# Designing a minibinder against a Chloroflexota cupin

This site on a cupin domain-containing protein from Chloroflexota posed a problem of mixed chemistry. Its strands and loops put leucine, alanine and proline beside charged side chains and exposed backbone, so a binder had to cover nonpolar surface without stranding polar groups. All structures and changes in binding described here were computed, not measured.

Target sequence: MLRRLDPERELVTFDGSRIVEVLGRVATDNAAMSVARIVMPAGRGQPLRRNRFHEVLIVVEGSCEVALPTGTLVLRPNDVLELPALTLYAECGGANGCVAWAICTPAFSRDLVEFLA

Starting 86-residue binder: SDFEKIDLDAFKGKNPEETIKILKEQAEELEFDVKIEKRELEGAVVVKAYVEKDGRKGVVSVTLFTSGIINVTNRYDGTYEEKMFN

Predicted starting complex, target first:
């Protein structure tokens, strides 16, 4: 089944990121997985967290910096980052912001996110 | 506002004890009521300063990863600021 971005379903988070879910609990009543497009402003992202879902981030434009206990990763277009459940991380859009897709299994829910900072 | 005067660059290269000292000093200088909490996690230490002045509240959070990376956030009055130090 084809899914399309719906700009009218865009949500803005407290850090200024713009999120459109195309598949998941809200968009399609799917609890098994979610797919969302995220636009991060330059120099901003969500603070330290760990999630009760496995997350895959795919950068399509700009860059994103991800801080981990093991070091910093800079994600560029066509990079794919896998973040297993319960991984501690913080993220920040690069100097020109970042456009990325996030795939979560099970599907994203606010209840599955623990902000630690 | 006084919340924006909190100097987030001051935490670059600091350890948890230095971070706590700096947060207390800035809160005192800016006349904030402050409560500081420290949480040790596997892979990071988080120091949070809950600041309050004139009925308004903010949170400054300093995350010190074991890698040496420091992430600082400040959230107040619908505003959110972030710095990342390598």
């Amino acid at each position: 089944m084809l899914r399309r971005l719906d700009p009218e379903r865009e949500l803005v988070t407290f850090d200024g990121s713009r999120i459109v879910e195309v598949l998941g609990r809200v968009a399609t009543d799917n609890a098994a997985m979610s797919v969302a497009r995220i636009v991060m402003p330059a120099g901003r992202g969500q603070p330290l967290r760990r999630n009760r879902f496995h997350e895959v981030l795919i950068v399509v434009e700009g860059s994103c910096e991800v801080a981990l206990p093991t070091g910093t990763l800079v994600l560029r277009p066509n990079d794919v980052l896998e973040l297993p459940a319960l991984t501690l991380y913080a993220e920040c859009g690069g100097a020109n912001g970042c456009v990325a897709w996030a795939i979560c299994t099970p599907a994203f829910s606010r209840d599955l996110v623990e902000f630690l900072a | 506002s006084d919340f924006e005067k909190i100097d987030l660059d001051a935490f670059k290269g600091k350890n948890p004890e230095e971070t706590i000292k700096i947060l207390k000093e800035q809160a005192e200088e800016l006349e904030f009521d402050v409560k500081i909490e420290k949480r040790e996690l596997e892979g990071a230490v988080v120091v949070k300063a809950y600041v309050e002045k004139d009925g308004r509240k903010g949170v400054v959070s300093v995350t010190l990863f074991t890698s040496g990376i420091i992430n600082v956030t400040n959230r107040y009055d619908g505003t959110y600021e972030e710095k990342m130090f390598n």

Each round was built on the best design so far, called the parent, and compared with it.

## Round 1: L41M + E42K + F65R

Binder Leu41 rested on target Leu88 and Leu116, and Glu42 grazed Leu88. Binder Phe65 covered target Leu48, Ala67, Leu68, Pro69 and Ala90. According to the structural model, these substitutions greatly decreased binding, and they were dropped. No reliable pose emerged. Placing charged arginine on a nonpolar patch was a plausible cause, though it was not tested alone.

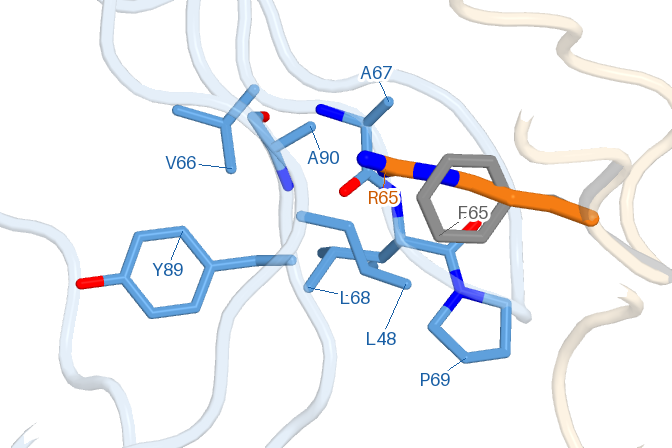
F65R overlaid on the parent's pose near target Leu48, Ala67 and Pro69, with the old side chain gray, the new one orange and target residues blue. Only one of the repeated predictions is pictured each time, with dashes for its possible hydrogen bonds; the discussion ignores those that don't recur across predictions.

## Round 2: Y50I + E82Q

Binder Tyr50 had no lasting target contact, while Glu82, on the fifth strand, hydrogen-bonded to the backbone of target Gly45. In this variant, the predicted hold on the target was stronger, and it became the parent. Ile50 stayed off the interface, and Gln82 bonded to the backbone of both target Gly45 and Glu91. A neutral amide that can donate hydrogen bonds may have suited this spot better than a carboxylate, although Y50I could have contributed.

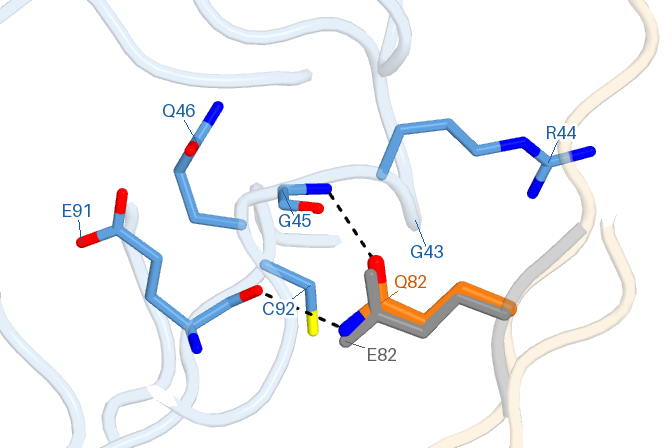
E82Q beside target Gly45 and Glu91.

## Round 3: F65Y + M84I

Binder Phe65 lay on its nonpolar patch, now including target Tyr89, and Met84 lay against target Ala67, Ala90, Glu91 and Cys92. With both substitutions in place, the binder was predicted to underperform the parent badly, so neither was kept. Tyr65 bonded to the backbone of target Ala67 but left Tyr89 and Ala90, while Ile84 reached only Glu65 and Ala67. The added hydroxyl or the shorter, branched isoleucine may have spoiled the fit.

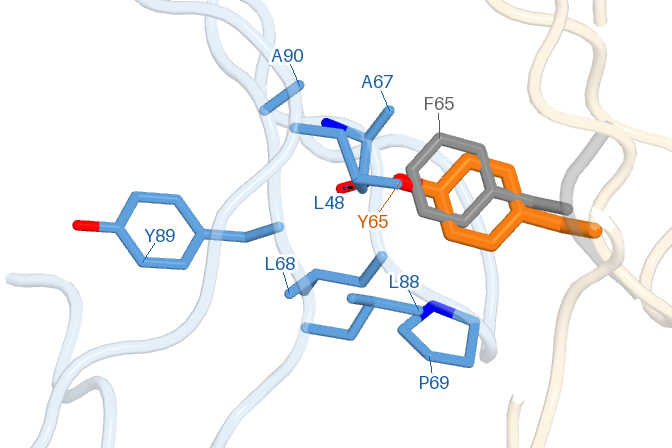
F65Y among target Leu48, Ala67, Tyr89 and Ala90.

## Round 4: E42G + G43A + S67A

Binder loop residues Glu42 and Gly43 brushed target Leu88 and Pro69, respectively. In another loop, binder Ser67 hydrogen-bonded to the backbone of target Leu68 and Pro69 and touched Thr70. After these substitutions, binding was expected to be far looser, and the parent stayed. The complex could not be modelled with confidence. Losing the serine hydroxyl or moving a flexible glycine could each have been responsible.

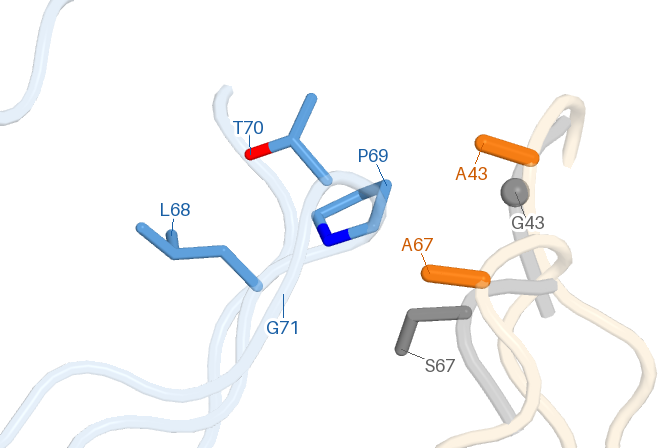
S67A and G43A near target Leu68, Pro69 and Thr70.

## Round 5: K48R

Binder Lys48, on the second strand, leaned on Ala117 at the end of the target chain. As far as predicted binding went, K48R was about neutral, and it was not adopted. Arg48 only skimmed target Ala117 and binder Val46 lost touch with it, suggesting that this peripheral packing mattered little.

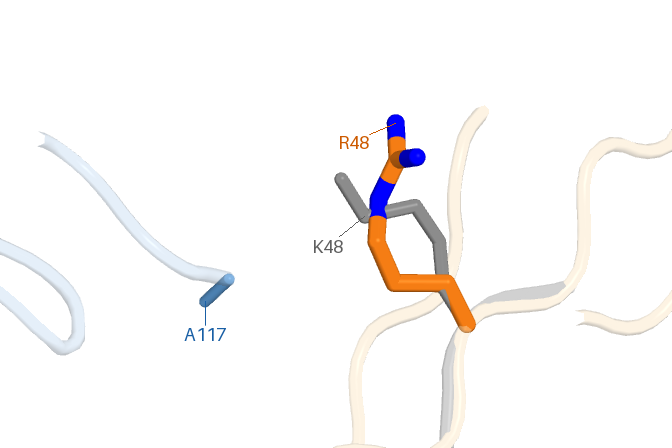
K48R beside target Ala117.

## Round 6: E31N + S61A + N71D

Binder Glu31 sat in a loop off the interface, Ser61 touched target Ala117, and Asn71 touched target Ala90. The computed effect on binding was favorable, and this variant became the parent. The new residues kept the same partners, and binder Gln82 settled against target Gly45. Alanine may have been a better neighbor for the target's methyl group, but the contacts did not single out a cause.

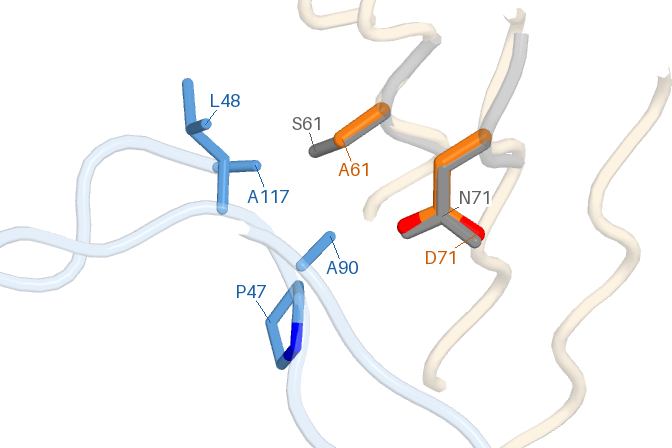
N71D and S61A with target Ala90 and Ala117.

## Round 7: R39K

Binder Arg39, on the first strand, formed a salt bridge with target Glu114 but also sat near the like charge of Arg50. According to the model, R39K left binding essentially unaffected, and arginine was retained. Lys39 merely grazed target Leu116, so the lost attraction and the relieved repulsion may have cancelled.

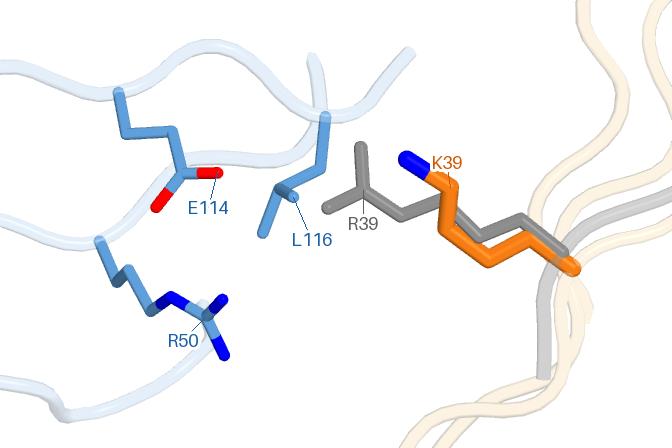
R39K near target Arg50, Glu114 and Leu116.

## Round 8: K48E + Y80Q

Binder Lys48 touched target Ala117. Binder Tyr80 lay against target Phe14, Asp15 and Arg44, with hydrogen bonds to Arg44 and Gly45. In this variant, the modelled hold was much weaker, and it was discarded. Gln80 kept the hydrogen bonds and touched Phe14 but lost the packing on Asp15 and Arg44, while Glu48 hardly reached Ala117. Removing the broad ring probably hurt, though the charge reversal might have too.

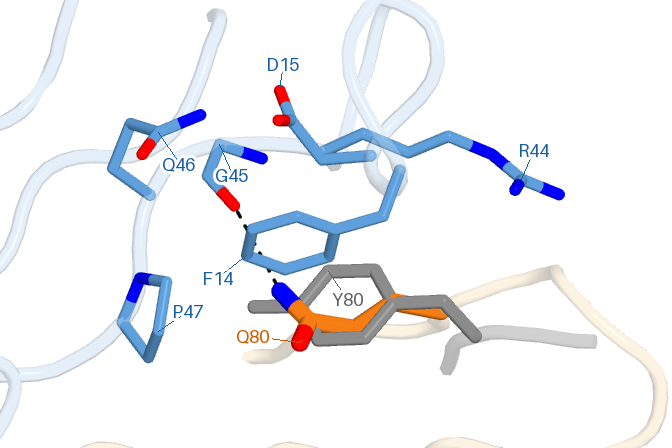
Y80Q among target Phe14, Asp15, Arg44 and Gly45.

## Round 9: F65I + E81D

Binder Phe65 spanned the patch from target Leu48 to Ala90, and Glu81 made only glancing contact with target Arg44. With this pair in place, the binder appeared in the prediction to underperform the parent, which stayed. Ile65 touched only target Ala67. Asp81 gained a salt bridge to target Arg44, which apparently could not make up for the uncovered surface.

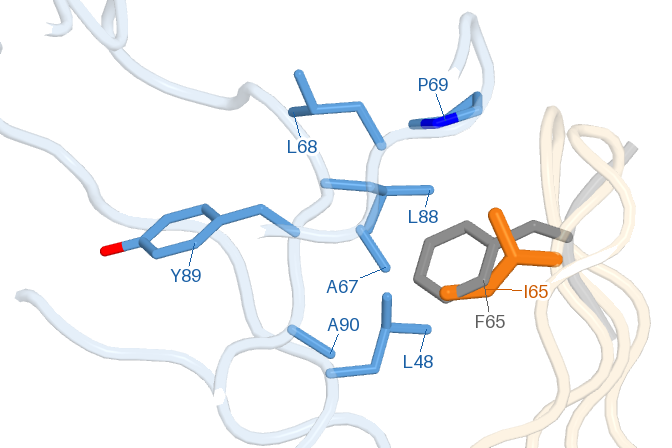
F65I near target Leu48, Ala67 and Ala90.

## Round 10: K48L + I69F + E81D

Binder Ile69, on the fourth strand, sat against target Ala67 and Thr72. Binder Lys48 touched target Ala117, and Glu81 brushed target Arg44. After these substitutions, far looser binding was predicted, and none was kept. Leu48 stayed on Ala117 and Asp81 again paired with Arg44. Phe69 touched only Thr72, and binder Ser67 lost its bond to target Leu68, so the ring may have crowded the neighboring loop.

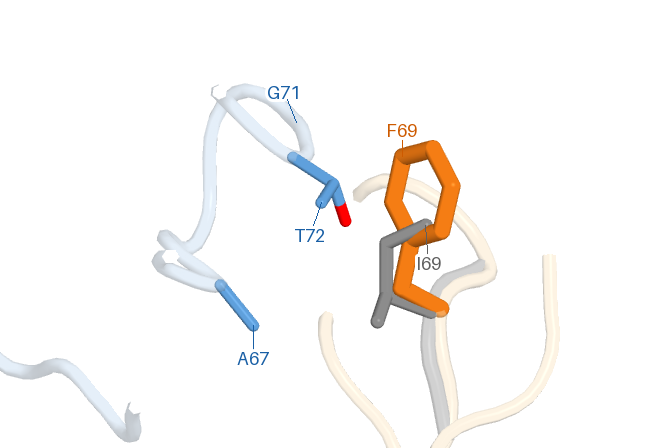
I69F beside target Ala67, Gly71 and Thr72.

## Round 11: A61I + Q82W

Binder Ala61 touched target Ala117, and Gln82 bridged the backbone of target Gly45 and Glu91. For predicted binding, the pair was strongly detrimental and was dropped. No dependable pose was found. Both substitutions added bulk, and tryptophan could hardly have reproduced the amide's bridge.

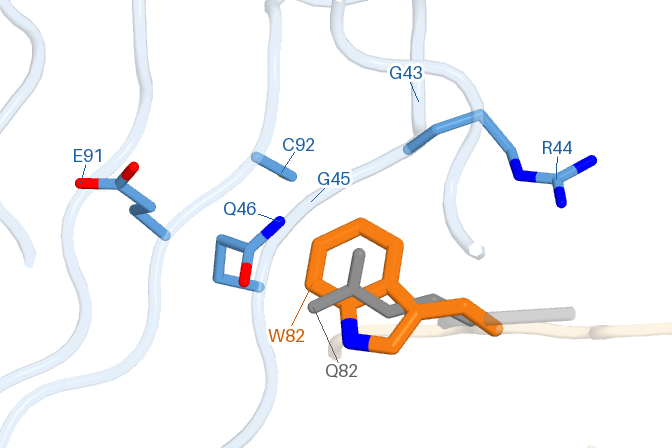
Q82W near target Gly45 and Glu91.

## Round 12: S67N + Q82M

Binder Ser67 bonded to the backbone of target Leu68 and Pro69, and Gln82 to that of Gly45 and Glu91. The computed effect was very unfavorable, leaving the parent in place. Met82 packed against target Arg44, Gly45 and Cys92 without hydrogen bonding. Asn67 still bonded to the target backbone, but binder Thr66 lost its bond to Pro69, and Phe65 slipped off Tyr89 and Ala90. Either the lost amide or a disturbed loop could have explained the result.

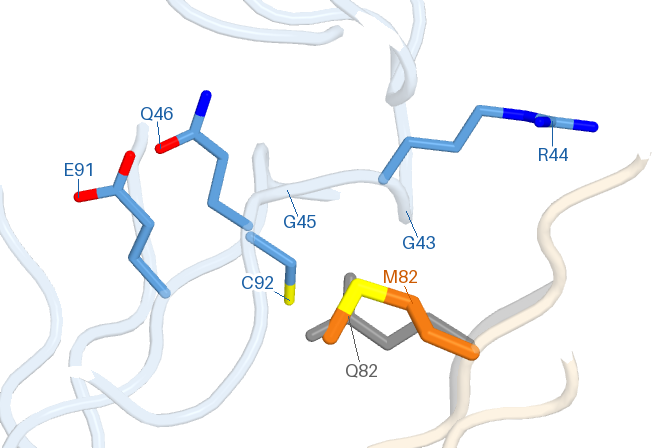
Q82M near target Arg44, Gly45 and Cys92.

## Round 13: R39T + I69L

Binder Arg39 lay by target Arg50 and Glu114, and Ile69 against target Ala67 and Thr72. According to the model, these substitutions decreased binding, and they were set aside. Thr39 had no stable contact. Leu69 kept the same partners, but binder Ser67 again lost its bond to target Leu68, hinting that side-chain shape here affected the loop.

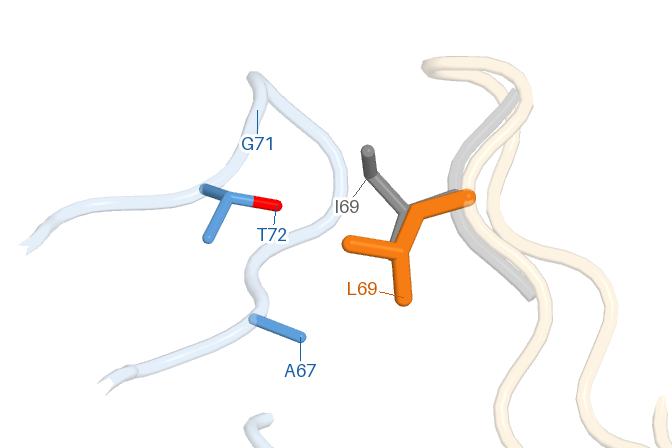
I69L beside target Ala67 and Thr72.

## Round 14: I69T

Binder Ile69 offered only nonpolar contact to target Ala67 and Thr72. In the I69T variant, the predicted hold was stronger, and it became the parent. Thr69 hydrogen-bonded to target Thr72, against which binder Asn86 now also packed. Threonine kept isoleucine's branching in a smaller, polar form, which probably suited the neighboring hydroxyl better than isoleucine, leucine or phenylalanine did.

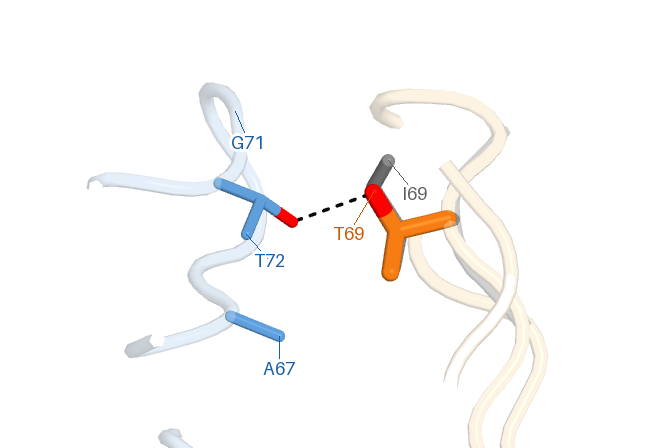
I69T beside target Ala67 and Thr72.

## Round 15: M84Y

Binder Met84 stretched across target Ala67, Ala90, Glu91 and Cys92. With M84Y in place, the binder was predicted to fall far short of the parent, so methionine stayed. Tyr84 bonded to the backbone of target Ala67 and touched Glu65, but left Ala90 and Glu91. Binder Phe65, Ser67 and Asp71 also lost contacts. The rigid ring, like isoleucine earlier, seemed unable to follow the surface as methionine did.

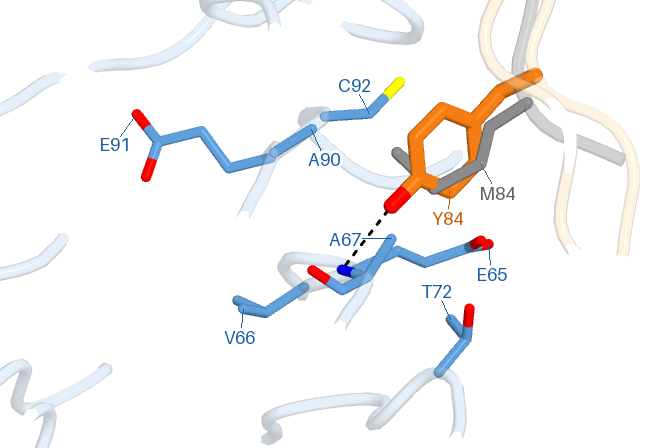
M84Y among target Glu65, Ala67, Ala90 and Cys92.

## Round 16: L41F + E42D + E81R

Binder Leu41 rested on target Leu88 and Leu116, while Glu42 and Glu81 skimmed target Leu88 and Arg44, respectively. After these substitutions, the binder was expected to bind much as before, and the parent was retained. Phe41 packed only on Leu116, and Asp42 and Arg81 remained marginal, suggesting tolerant edge positions.

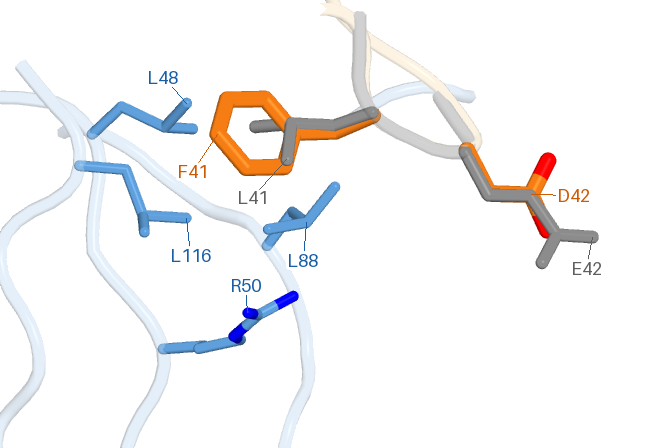
L41F and E42D near target Leu88 and Leu116.

## What the predictions favor at this site

The best design came from round 14 and carried E31N + Y50I + S61A + I69T + N71D + E82Q. It was predicted to bind far better than the starting design, with a confidently modelled interface.

Final sequence: SDFEKIDLDAFKGKNPEETIKILKEQAEELNFDVKIEKRELEGAVVVKAIVEKDGRKGVVAVTLFTSGTIDVTNRYDGTYEQKMFN

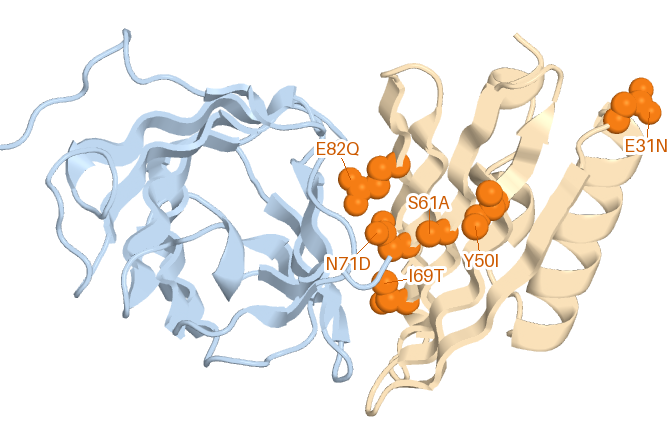
The final complex, with the target pale blue, the binder pale orange and side chains that differ from the start as orange spheres.

The predictions favored a nonpolar center, with binder Phe65 over target Leu48, Ala67, Pro69 and Ala90, and flexible Met84 reaching toward Cys92. Around it, they favored compact polar residues: binder Thr66 and Ser67 on the backbone of target Leu68 and Pro69, Thr69 beside target Thr72, and Gln82 between target Gly45 and Glu91. Binder Tyr80 supplied a broad ring against target Phe14, Asp15 and Arg44.

The changes to avoid were replacing binder Phe65, Ser67 or Tyr80, putting a ring or branch at 84, and using large nonpolar residues at 69 or 82. Of these, only M84Y was tested alone. Binder positions 39 and 48 tolerated swaps between lysine and arginine, and new hydrogen bonds or salt bridges did not rescue variants that gave up central packing.